A nanobody against a Prochlorococcus cupin domain

The target was an (S)-ureidoglycine aminohydrolase cupin domain-containing protein from Prochlorococcus.

Target sequence: MKVLISSPCSASVIIQYGIKSWPIWECEPSKFQWNYPDKEICLIIEGQAKINTQNGDIYVIKAGDLVEFPAGLNCEWEVTKTIKKHYRLGS

Starting nanobody: EVQLAESGGGLVEPGGSLRLSCAASGRTDGIQIMGWGRQAPGKQRELVATINTNGFTSYVDSVKGRFTISRDNAKNTVYLQMNSLKPEDTAVYYCNAMILDRDGHMRQSWGQGTQVTVSS

Predicted starting complex, target first:
């Protein structure tokens, strides 16, 4: 079970998926445990976070990254710079 | 839609303890995480302690080992036990909830804040 990162996300993917119409979420510096019952795809607009998965994998995500969190993932988010992201839940 | 009511702030000596509480009301069925943020004058707000619906907790390094977040069996009420308080813990403390609503929208809700002052 892996977090998938495209860094940077291409402009064609942003247009193809209509990412700019997706809702926005923001989060100040923090740590929290997040469980993903459904997949999430998101484009990081601003900020940086570290994702520590239940299997001990560590991912750093930052502005410009397209990130896919698979359904069933459990992880700790560590937001190091305020995150702003477009996101879509489910397939 | 989600309302958060904090209590328990006050003035305490260094090394002392305080216990904050937060009751959530309204549309609480979408709450995924509850937590406590703090903001000192001139500083960015930071979320220092969180607990998710499965009971897993996270703490920023500056409070780890001194602060404990817990949730009671009644749900949607969380506590922050703050021990070994230091002057740098002085801040307004805010209850926070991270909510996933039925439409798949993620939101945060913040309480009004309670002042904690640790005087040297």
């Amino acid at each position: 079970m892996k977090v998938l990162i495209s860094s940077p996300c291409s402009a064609s993917v942003i247009i193809q998926y209509g990412i700019k119409s997706w809702p926005i979420w923001e989060c100040e510096p923090s740590k929290f445990q997040w469980n993903y019952p459904d997949k999430e795809i998101c484009l990081i607009i601003e900020g940086q976070a570290k994702i520590n998965t239940q299997n001990g994998d560590i991912y750093v995500i930052k502005a410009g990254d397209l990130v896919e969190f698979p359904a069933g993932l459990n992880c700790e988010w560590e937001v190091t710079k305020t995150i702003k992201k477009h996101y879509r839940l489910g397939s | 839609e989600v309302q958060l009511a904090e209590s328990g702030g006050g003035l305490v000596e260094p090394g002392g303890s305080l216990r904050l509480s937060c009751a959530a009301s309204g549309r609480t069925d979408g709450i995924q995480i509850m937590g406590w943020g703090r903001q000192a004058p001139g500083k960015q707000r930071e979320l220092v302690a969180t607990i998710n619906t499965n009971g897993f907790t996270s703490y920023v390094d500056s409070v780890k080992g001194r602060f404990t977040i817990s949730r009671d069996n009644a749900k949607n009420t969380v506590y922050l036990q703050m021990n070994s308080l230091k002057p740098e813990d002085t801040a307004v403390y805010y209850c926070n909830a991270m909510i996933l609503d039925r439409d798949g929208h993620m939101r945060q809700s913040w309480g009004q804040g309670t002042q904690v002052t640790v005087s040297s």

Residues are numbered sequentially along each chain, without an antibody numbering scheme. All structures and binding outcomes here were predicted by computer, and none was measured.

The nanobody began by lying along the target strand from Ser30 to Asn35. In CDR1, Gln32 and Ile33 rested against target Trp34. In CDR2, Thr50 and Asn52 hydrogen-bonded to the strand's backbone, and Ser58 to target Gln33 and Glu76. CDR3 covered a largely aromatic patch, with Met98 against target Trp25 and Phe32, and Met106 against target Trp25, Trp34 and Tyr87. Framework residues Arg45 and Asp61 formed salt bridges with target Glu28 and Lys31, respectively.

Each candidate carried substitutions in the nanobody and was compared with the reference, the best design up to that point.

1. Changing arginine 107 to phenylalanine in CDR3 made computed binding go up. Both side chains only grazed target Trp25, so the contacts did not explain the gain. This candidate became the reference.

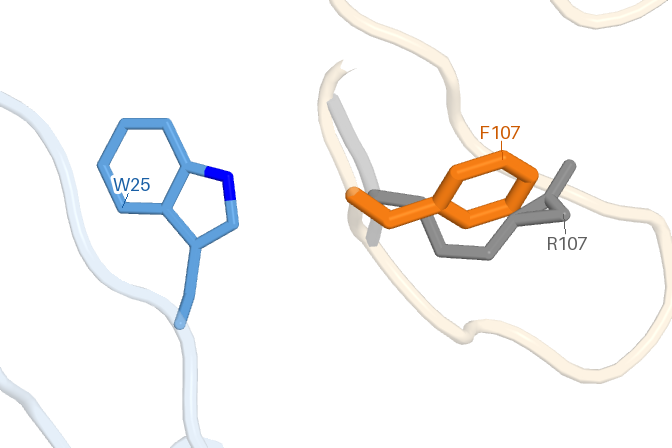
Arginine 107 to phenylalanine beside target Trp25, with the old side chain in gray, the new one in orange and the target in blue. The close-ups each come from a single predicted structure, whose polar contacts are dashed; a bond that most other predictions lack is treated as absent in the text.

2. Threonine 50 to glutamate in CDR2, with histidine 105 to phenylalanine in CDR3, gave a much poorer predicted binder. Thr50 had bonded to the backbone of target Lys31 and leaned on Phe32, while His105 had rested on target Pro23. The candidate could not be placed reliably. A long, charged glutamate may have fitted badly against the strand, but neither substitution was tested alone.

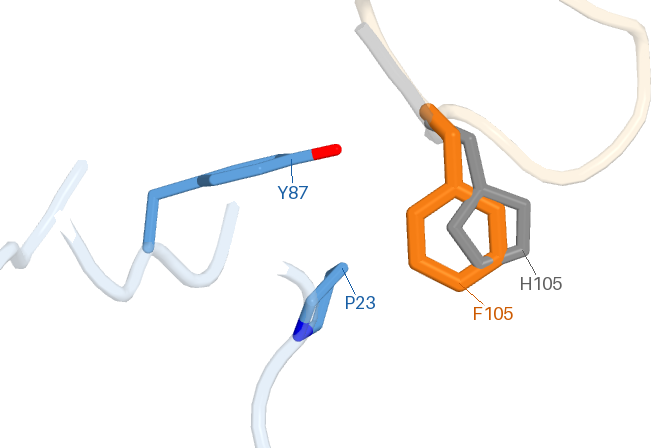
Histidine 105 to phenylalanine near target Pro23 and Tyr87, with the candidate laid onto the reference's pose.

3. With phenylalanine 56 to leucine and threonine 57 to serine, both in CDR2, computed binding rose. Leu56 lay against target Gln33 as the ring had, and position 57 still only brushed it. Elsewhere, the nanobody's Lys64 no longer sat close to target Lys31, which may have eased repulsion between like charges. Neither substitution could be credited separately, and both entered the reference.

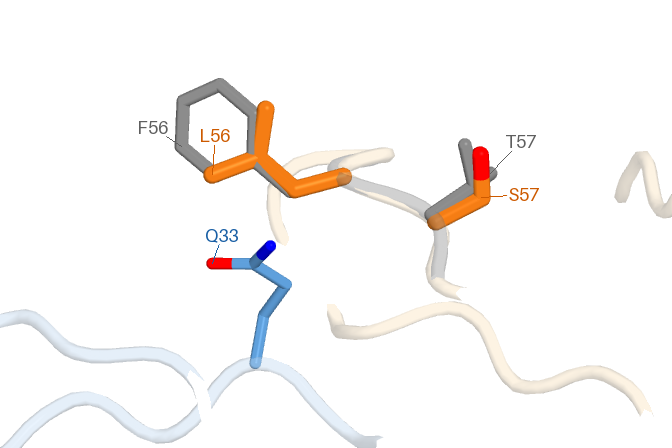
Phenylalanine 56 to leucine and threonine 57 to serine beside target Gln33.

4. Leucine 56 to serine produced a poorer predicted binder. Serine still touched target Gln33, but the nanobody's Asn52 lost its hydrogen bond to that residue's backbone. The larger, nonpolar leucine may have helped hold CDR2 in position for that bond.

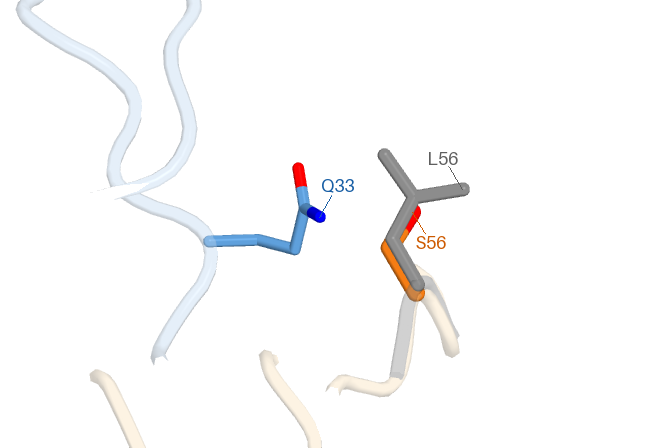
Leucine 56 to serine next to target Gln33.

5. Computed binding went down with asparagine 52 to glycine in CDR2 and leucine 100 to isoleucine in CDR3. Ile100 kept the contact with target Leu89 and added Trp34, and the nanobody's methionines gained contacts too. However, glycine had no side chain to bond to the backbone of target Gln33, and the nanobody's Ile33 left target Phe32. These losses seemed to outweigh the extra packing.

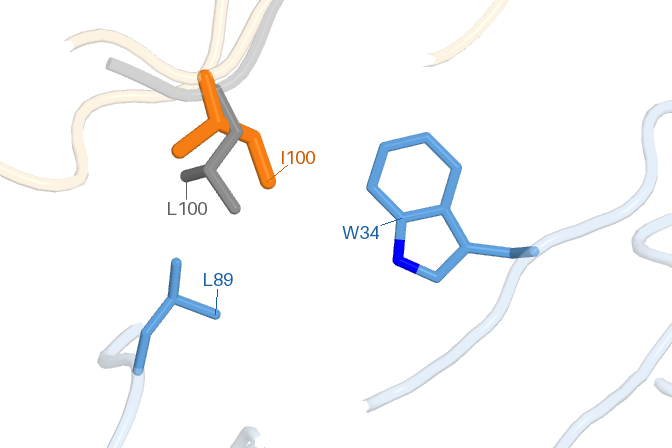
Leucine 100 to isoleucine near target Trp34 and Leu89.

6. Leucine 56 to tyrosine together with serine 58 to aspartate sent computed binding sharply down. Leu56 had touched target Gln33, and Ser58 had bonded to Gln33 and Glu76, but no dependable arrangement emerged for the candidate. Aspartate would have put a negative charge beside target Glu76, a plausible cause, although tyrosine's share was unknown.

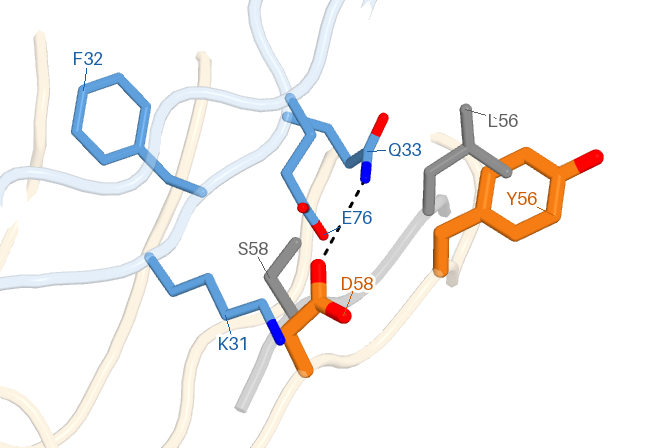
Serine 58 to aspartate and leucine 56 to tyrosine by target Lys31, Phe32, Gln33 and Glu76.

7. Pairing leucine 56 to asparagine with histidine 105 to valine made a poorer predicted binder. Asn56 stayed against target Gln33, yet the backbone bond made by the nanobody's Asn52 disappeared, as it had with serine at 56. Val105 gave up target Pro23 and merely skimmed Tyr87. Either loss could have mattered.

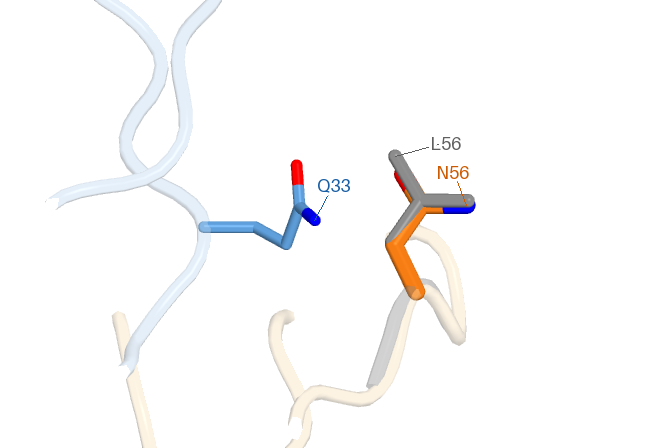
Leucine 56 to asparagine alongside target Gln33.

8. When methionine 98 was changed to phenylalanine in CDR3, computed binding fell. The ring kept the contacts with target Trp25 and Phe32 and also reached Cys27, so no lost contact accounted for the decline. A flexible methionine may have settled among these aromatics more easily than a rigid ring.

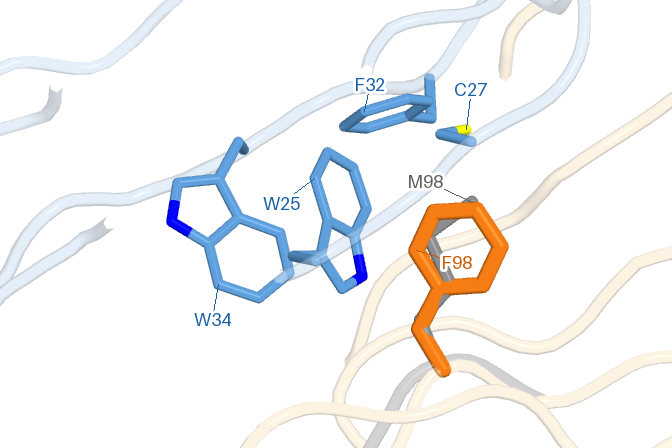
Methionine 98 to phenylalanine among target Trp25, Cys27, Phe32 and Trp34.

9. Methionine 98 to lysine yielded a far poorer predicted binder. Lysine also lay against target Trp25 and Phe32, while the nanobody's Met106 gained target Leu89 and its Gln108 bonded to target Glu28. The likely cost was shielding a charge from water in a nonpolar patch. With phenylalanine, this suggested that the site needed both a suitable shape and a neutral side chain.

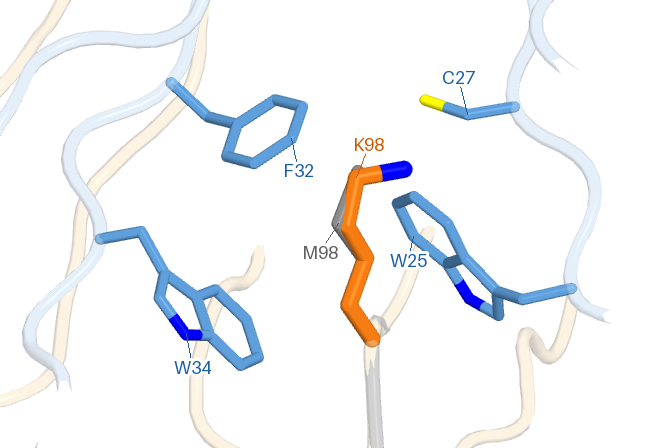
Methionine 98 to lysine amid target Trp25, Cys27, Phe32 and Trp34.

10. Tyrosine 59 to aspartate in CDR2 and methionine 106 to aspartate in CDR3 brought computed binding down steeply. Position 59 remained only marginally in touch with target Lys31. Met106 had nestled against target Trp25, Trp34 and Tyr87 and made a backbone hydrogen bond to Tyr87, whereas Asp106 held no lasting contact. In the framework, Gln44 lost target Pro29 and Thr82, and Asp61 lost its salt bridge. A short, charged side chain probably suited the aromatic patch badly, though Asp59 may have contributed.

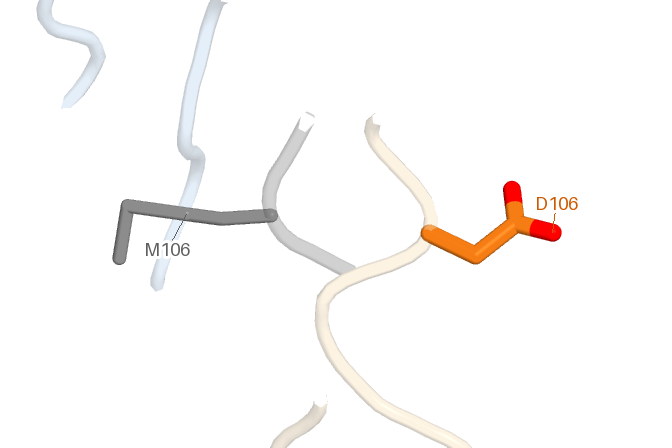
Methionine 106 to aspartate, with the old binder laid onto the new pose and no target residue close enough to draw.

11. Serine 58 to lysine, on its own, made a much poorer predicted binder. Serine had fitted against target Lys31 while bonding to Gln33 and Glu76, and with lysine the complex could not be modelled with confidence. Lysine might have been expected to pair with target Glu76, but it probably needed too much room and may have been repelled by Lys31.

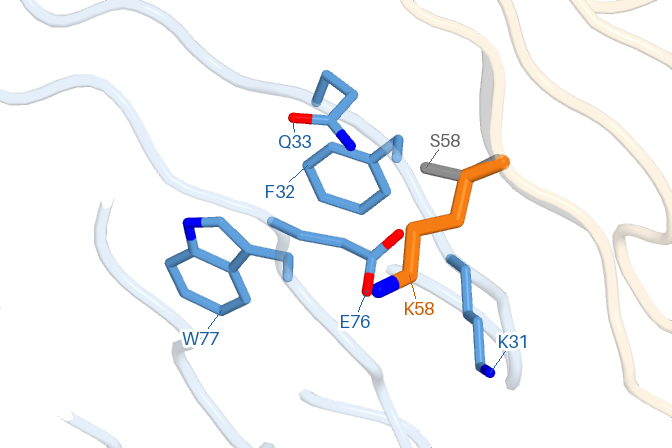
Serine 58 to lysine near target Lys31, Phe32, Gln33, Glu76 and Trp77, with the candidate laid onto the reference's pose.

12. Computed binding dropped heavily with threonine 50 to tyrosine and serine 58 to phenylalanine. Both original residues had used small hydroxyl-bearing side chains to bond to the target, at the Lys31 backbone and at Gln33 and Glu76, respectively. The candidate's placement was uncertain, perhaps because bulky rings kept CDR2 from approaching the strand.

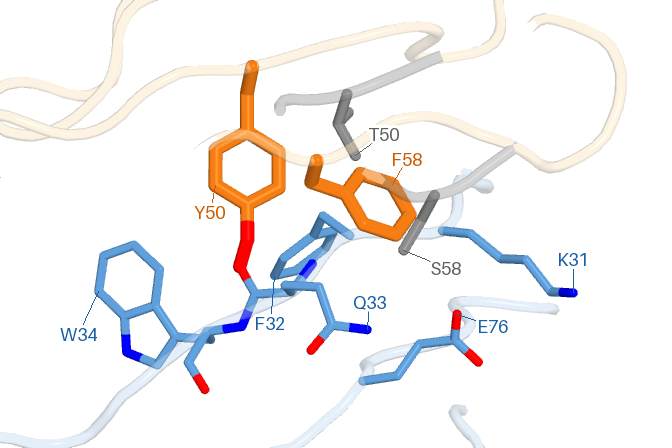
Threonine 50 to tyrosine and serine 58 to phenylalanine by target Lys31, Phe32, Gln33, Trp34 and Glu76.

13. Serine 58 to asparagine resulted in a far poorer predicted binder. Asparagine touched target Lys31 and Phe32 and bonded to Glu76 and the Gln33 backbone. However, the nanobody's Asn52 lost its own bond to that backbone, and Asp61 lost its salt bridge with target Lys31. Even a modest, neutral enlargement seemed to disturb the neighbours, pointing to size as the shared problem at position 58.

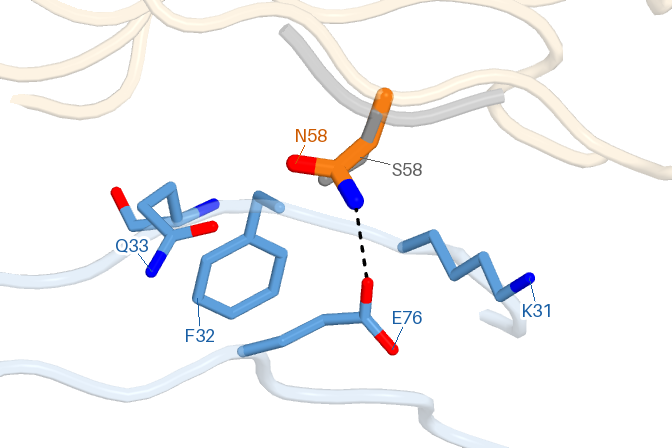
Serine 58 to asparagine beside target Lys31, Phe32, Gln33 and Glu76.

14. Glycine 104 to tryptophan in CDR3 raised computed binding. Glycine had scarcely reached target Tyr87 and Leu89, whereas the broad indole ring lay against Pro37 and Leu89. The nanobody's Leu100 now also met target Pro37, and its Asn52 and Asn54 bonded to target Asn35. Tryptophan apparently covered unused nonpolar surface and helped seat the nearby loops. This candidate became the reference.

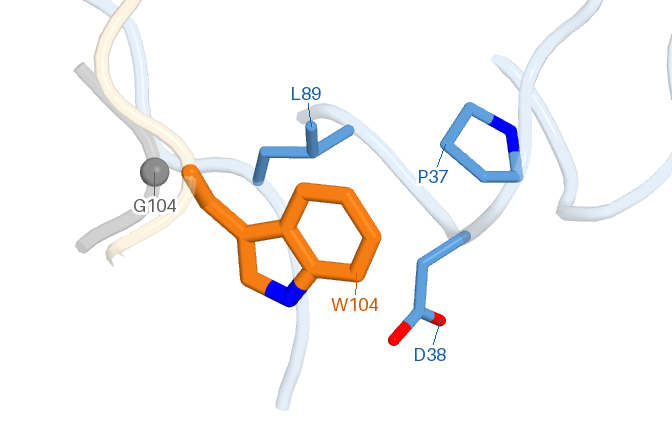
Glycine 104 to tryptophan near target Pro37, Asp38 and Leu89.

15. Tyrosine 59 to aspartate with methionine 98 to valine was a much poorer predicted binder. Position 59 again only brushed target Lys31. Met98 had contacted target Phe32 in this reference, while the shorter, branched valine met Trp25 and Trp34 instead. Framework Gln44 lost target Pro29 and Thr82, and Leu47 lost its backbone bond to Pro29. Gln44 had come away in both candidates carrying Asp59, which cast suspicion on that substitution without isolating it.

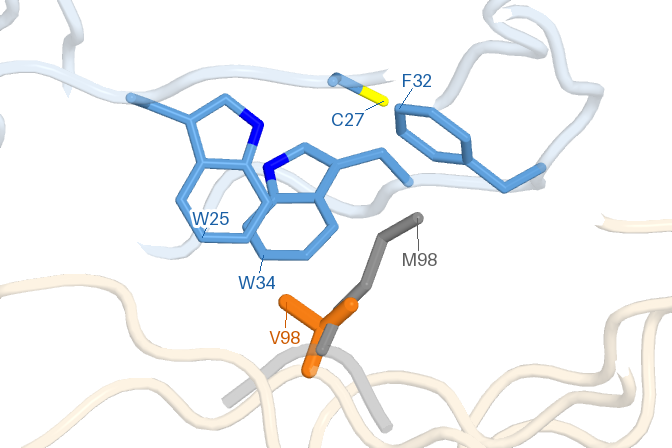
Methionine 98 to valine among target Trp25, Cys27, Phe32 and Trp34.

16. After leucine 100 to tyrosine and histidine 105 to glutamate, computed binding went far down. Tyr100 kept target Pro37 and Leu89 and added a hydrogen bond to Asp38, but Glu105 abandoned target Pro23. The nanobody's Trp104 also lost target Pro37, and its Asn54 lost target Asn35. Tyrosine may have crowded the tryptophan, or glutamate may have unsettled the loop.

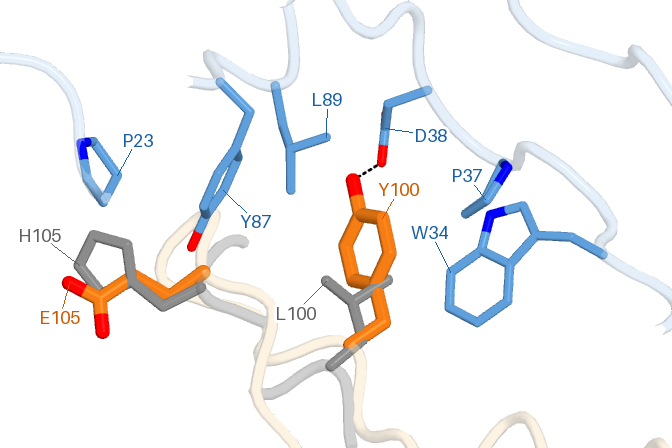
Leucine 100 to tyrosine and histidine 105 to glutamate near target Pro23, Trp34, Pro37, Asp38, Tyr87 and Leu89.

17. Tryptophan 104 to glycine plus histidine 105 to threonine lowered computed binding. Without the indole, the contacts with target Pro37 and the hydrogen bonds to target Asn35 vanished, undoing the gains of candidate 14. Thr105 also left target Pro23, though its separate cost was unclear.

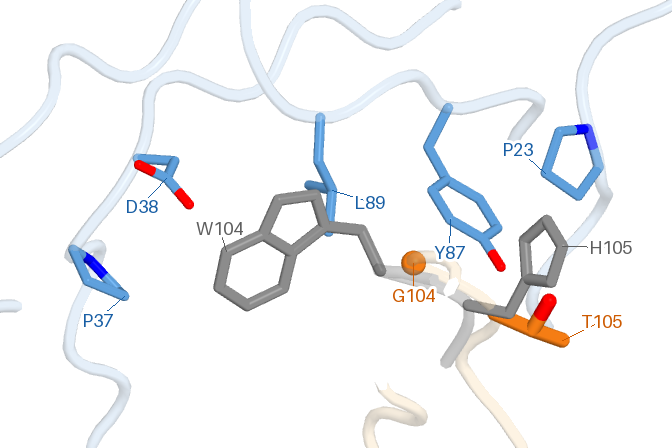
Tryptophan 104 to glycine and histidine 105 to threonine near target Pro23, Pro37, Asp38, Tyr87 and Leu89.

18. Combining tryptophan 104 to glycine with phenylalanine 107 to arginine gave a poorer predicted binder. The contacts with target Pro37 and Asn35 went again, while position 107 still only grazed target Trp25. Framework Glu46 gained a contact with target Pro29, which evidently did not offset reversing two earlier improvements.

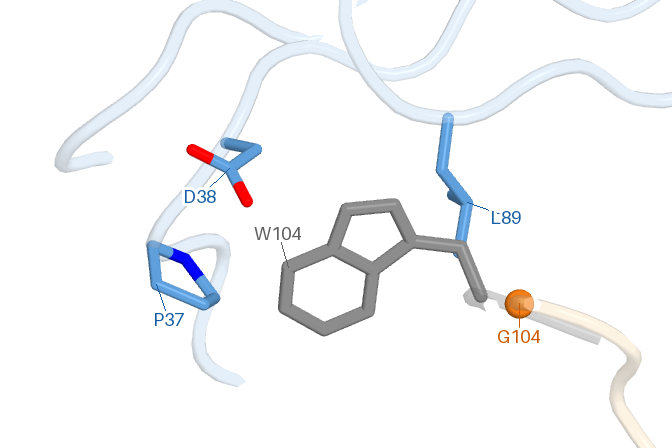
Tryptophan 104 to glycine by target Pro37, Asp38 and Leu89.

Candidate 14 was the best design overall, a far better predicted binder than the start, with a confidently modelled interface. It carried phenylalanine 56 to leucine, threonine 57 to serine, glycine 104 to tryptophan and arginine 107 to phenylalanine.

Final nanobody: EVQLAESGGGLVEPGGSLRLSCAASGRTDGIQIMGWGRQAPGKQRELVATINTNGLSSYVDSVKGRFTISRDNAKNTVYLQMNSLKPEDTAVYYCNAMILDRDWHMFQSWGQGTQVTVSS

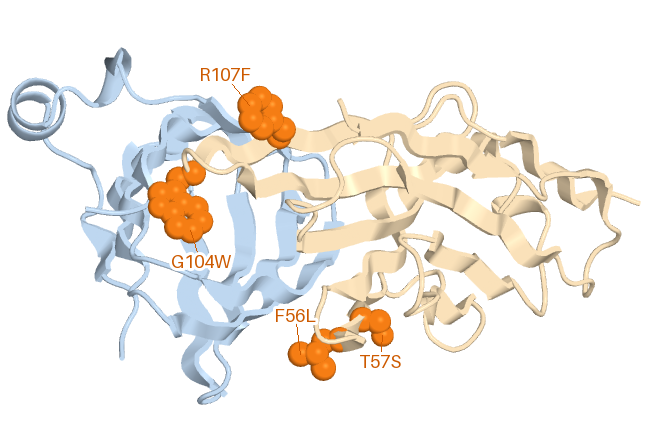
The whole final complex, with the target in pale blue, the nanobody in pale orange and the side chains that differ from the start as orange spheres.

Along the target strand, the predictions favored compact hydrogen-bonding residues in the nanobody: Thr50, Asn52 and above all Ser58, with Asn54 reaching target Asn35. Beside them, nonpolar Leu56 did better than small polar replacements. On the target's aromatic patch they favored flexible, uncharged methionines at 98 and 106, and against target Pro37 and Leu89 a large Trp104 next to Leu100. His105 was the only residue tried at its position that was seen to rest on target Pro23, and Phe107 was preferred to arginine for reasons the contacts left open. The best design also kept its framework contacts through Gln44, Arg45, Leu47 and Asp61. The predictions argued against anything larger than serine at 58, charge on the aromatic patch, and new contacts gained at the expense of existing hydrogen bonds and salt bridges. Bulk at 50 and aspartate at 59 also looked unfavorable, although both were tested only alongside other substitutions.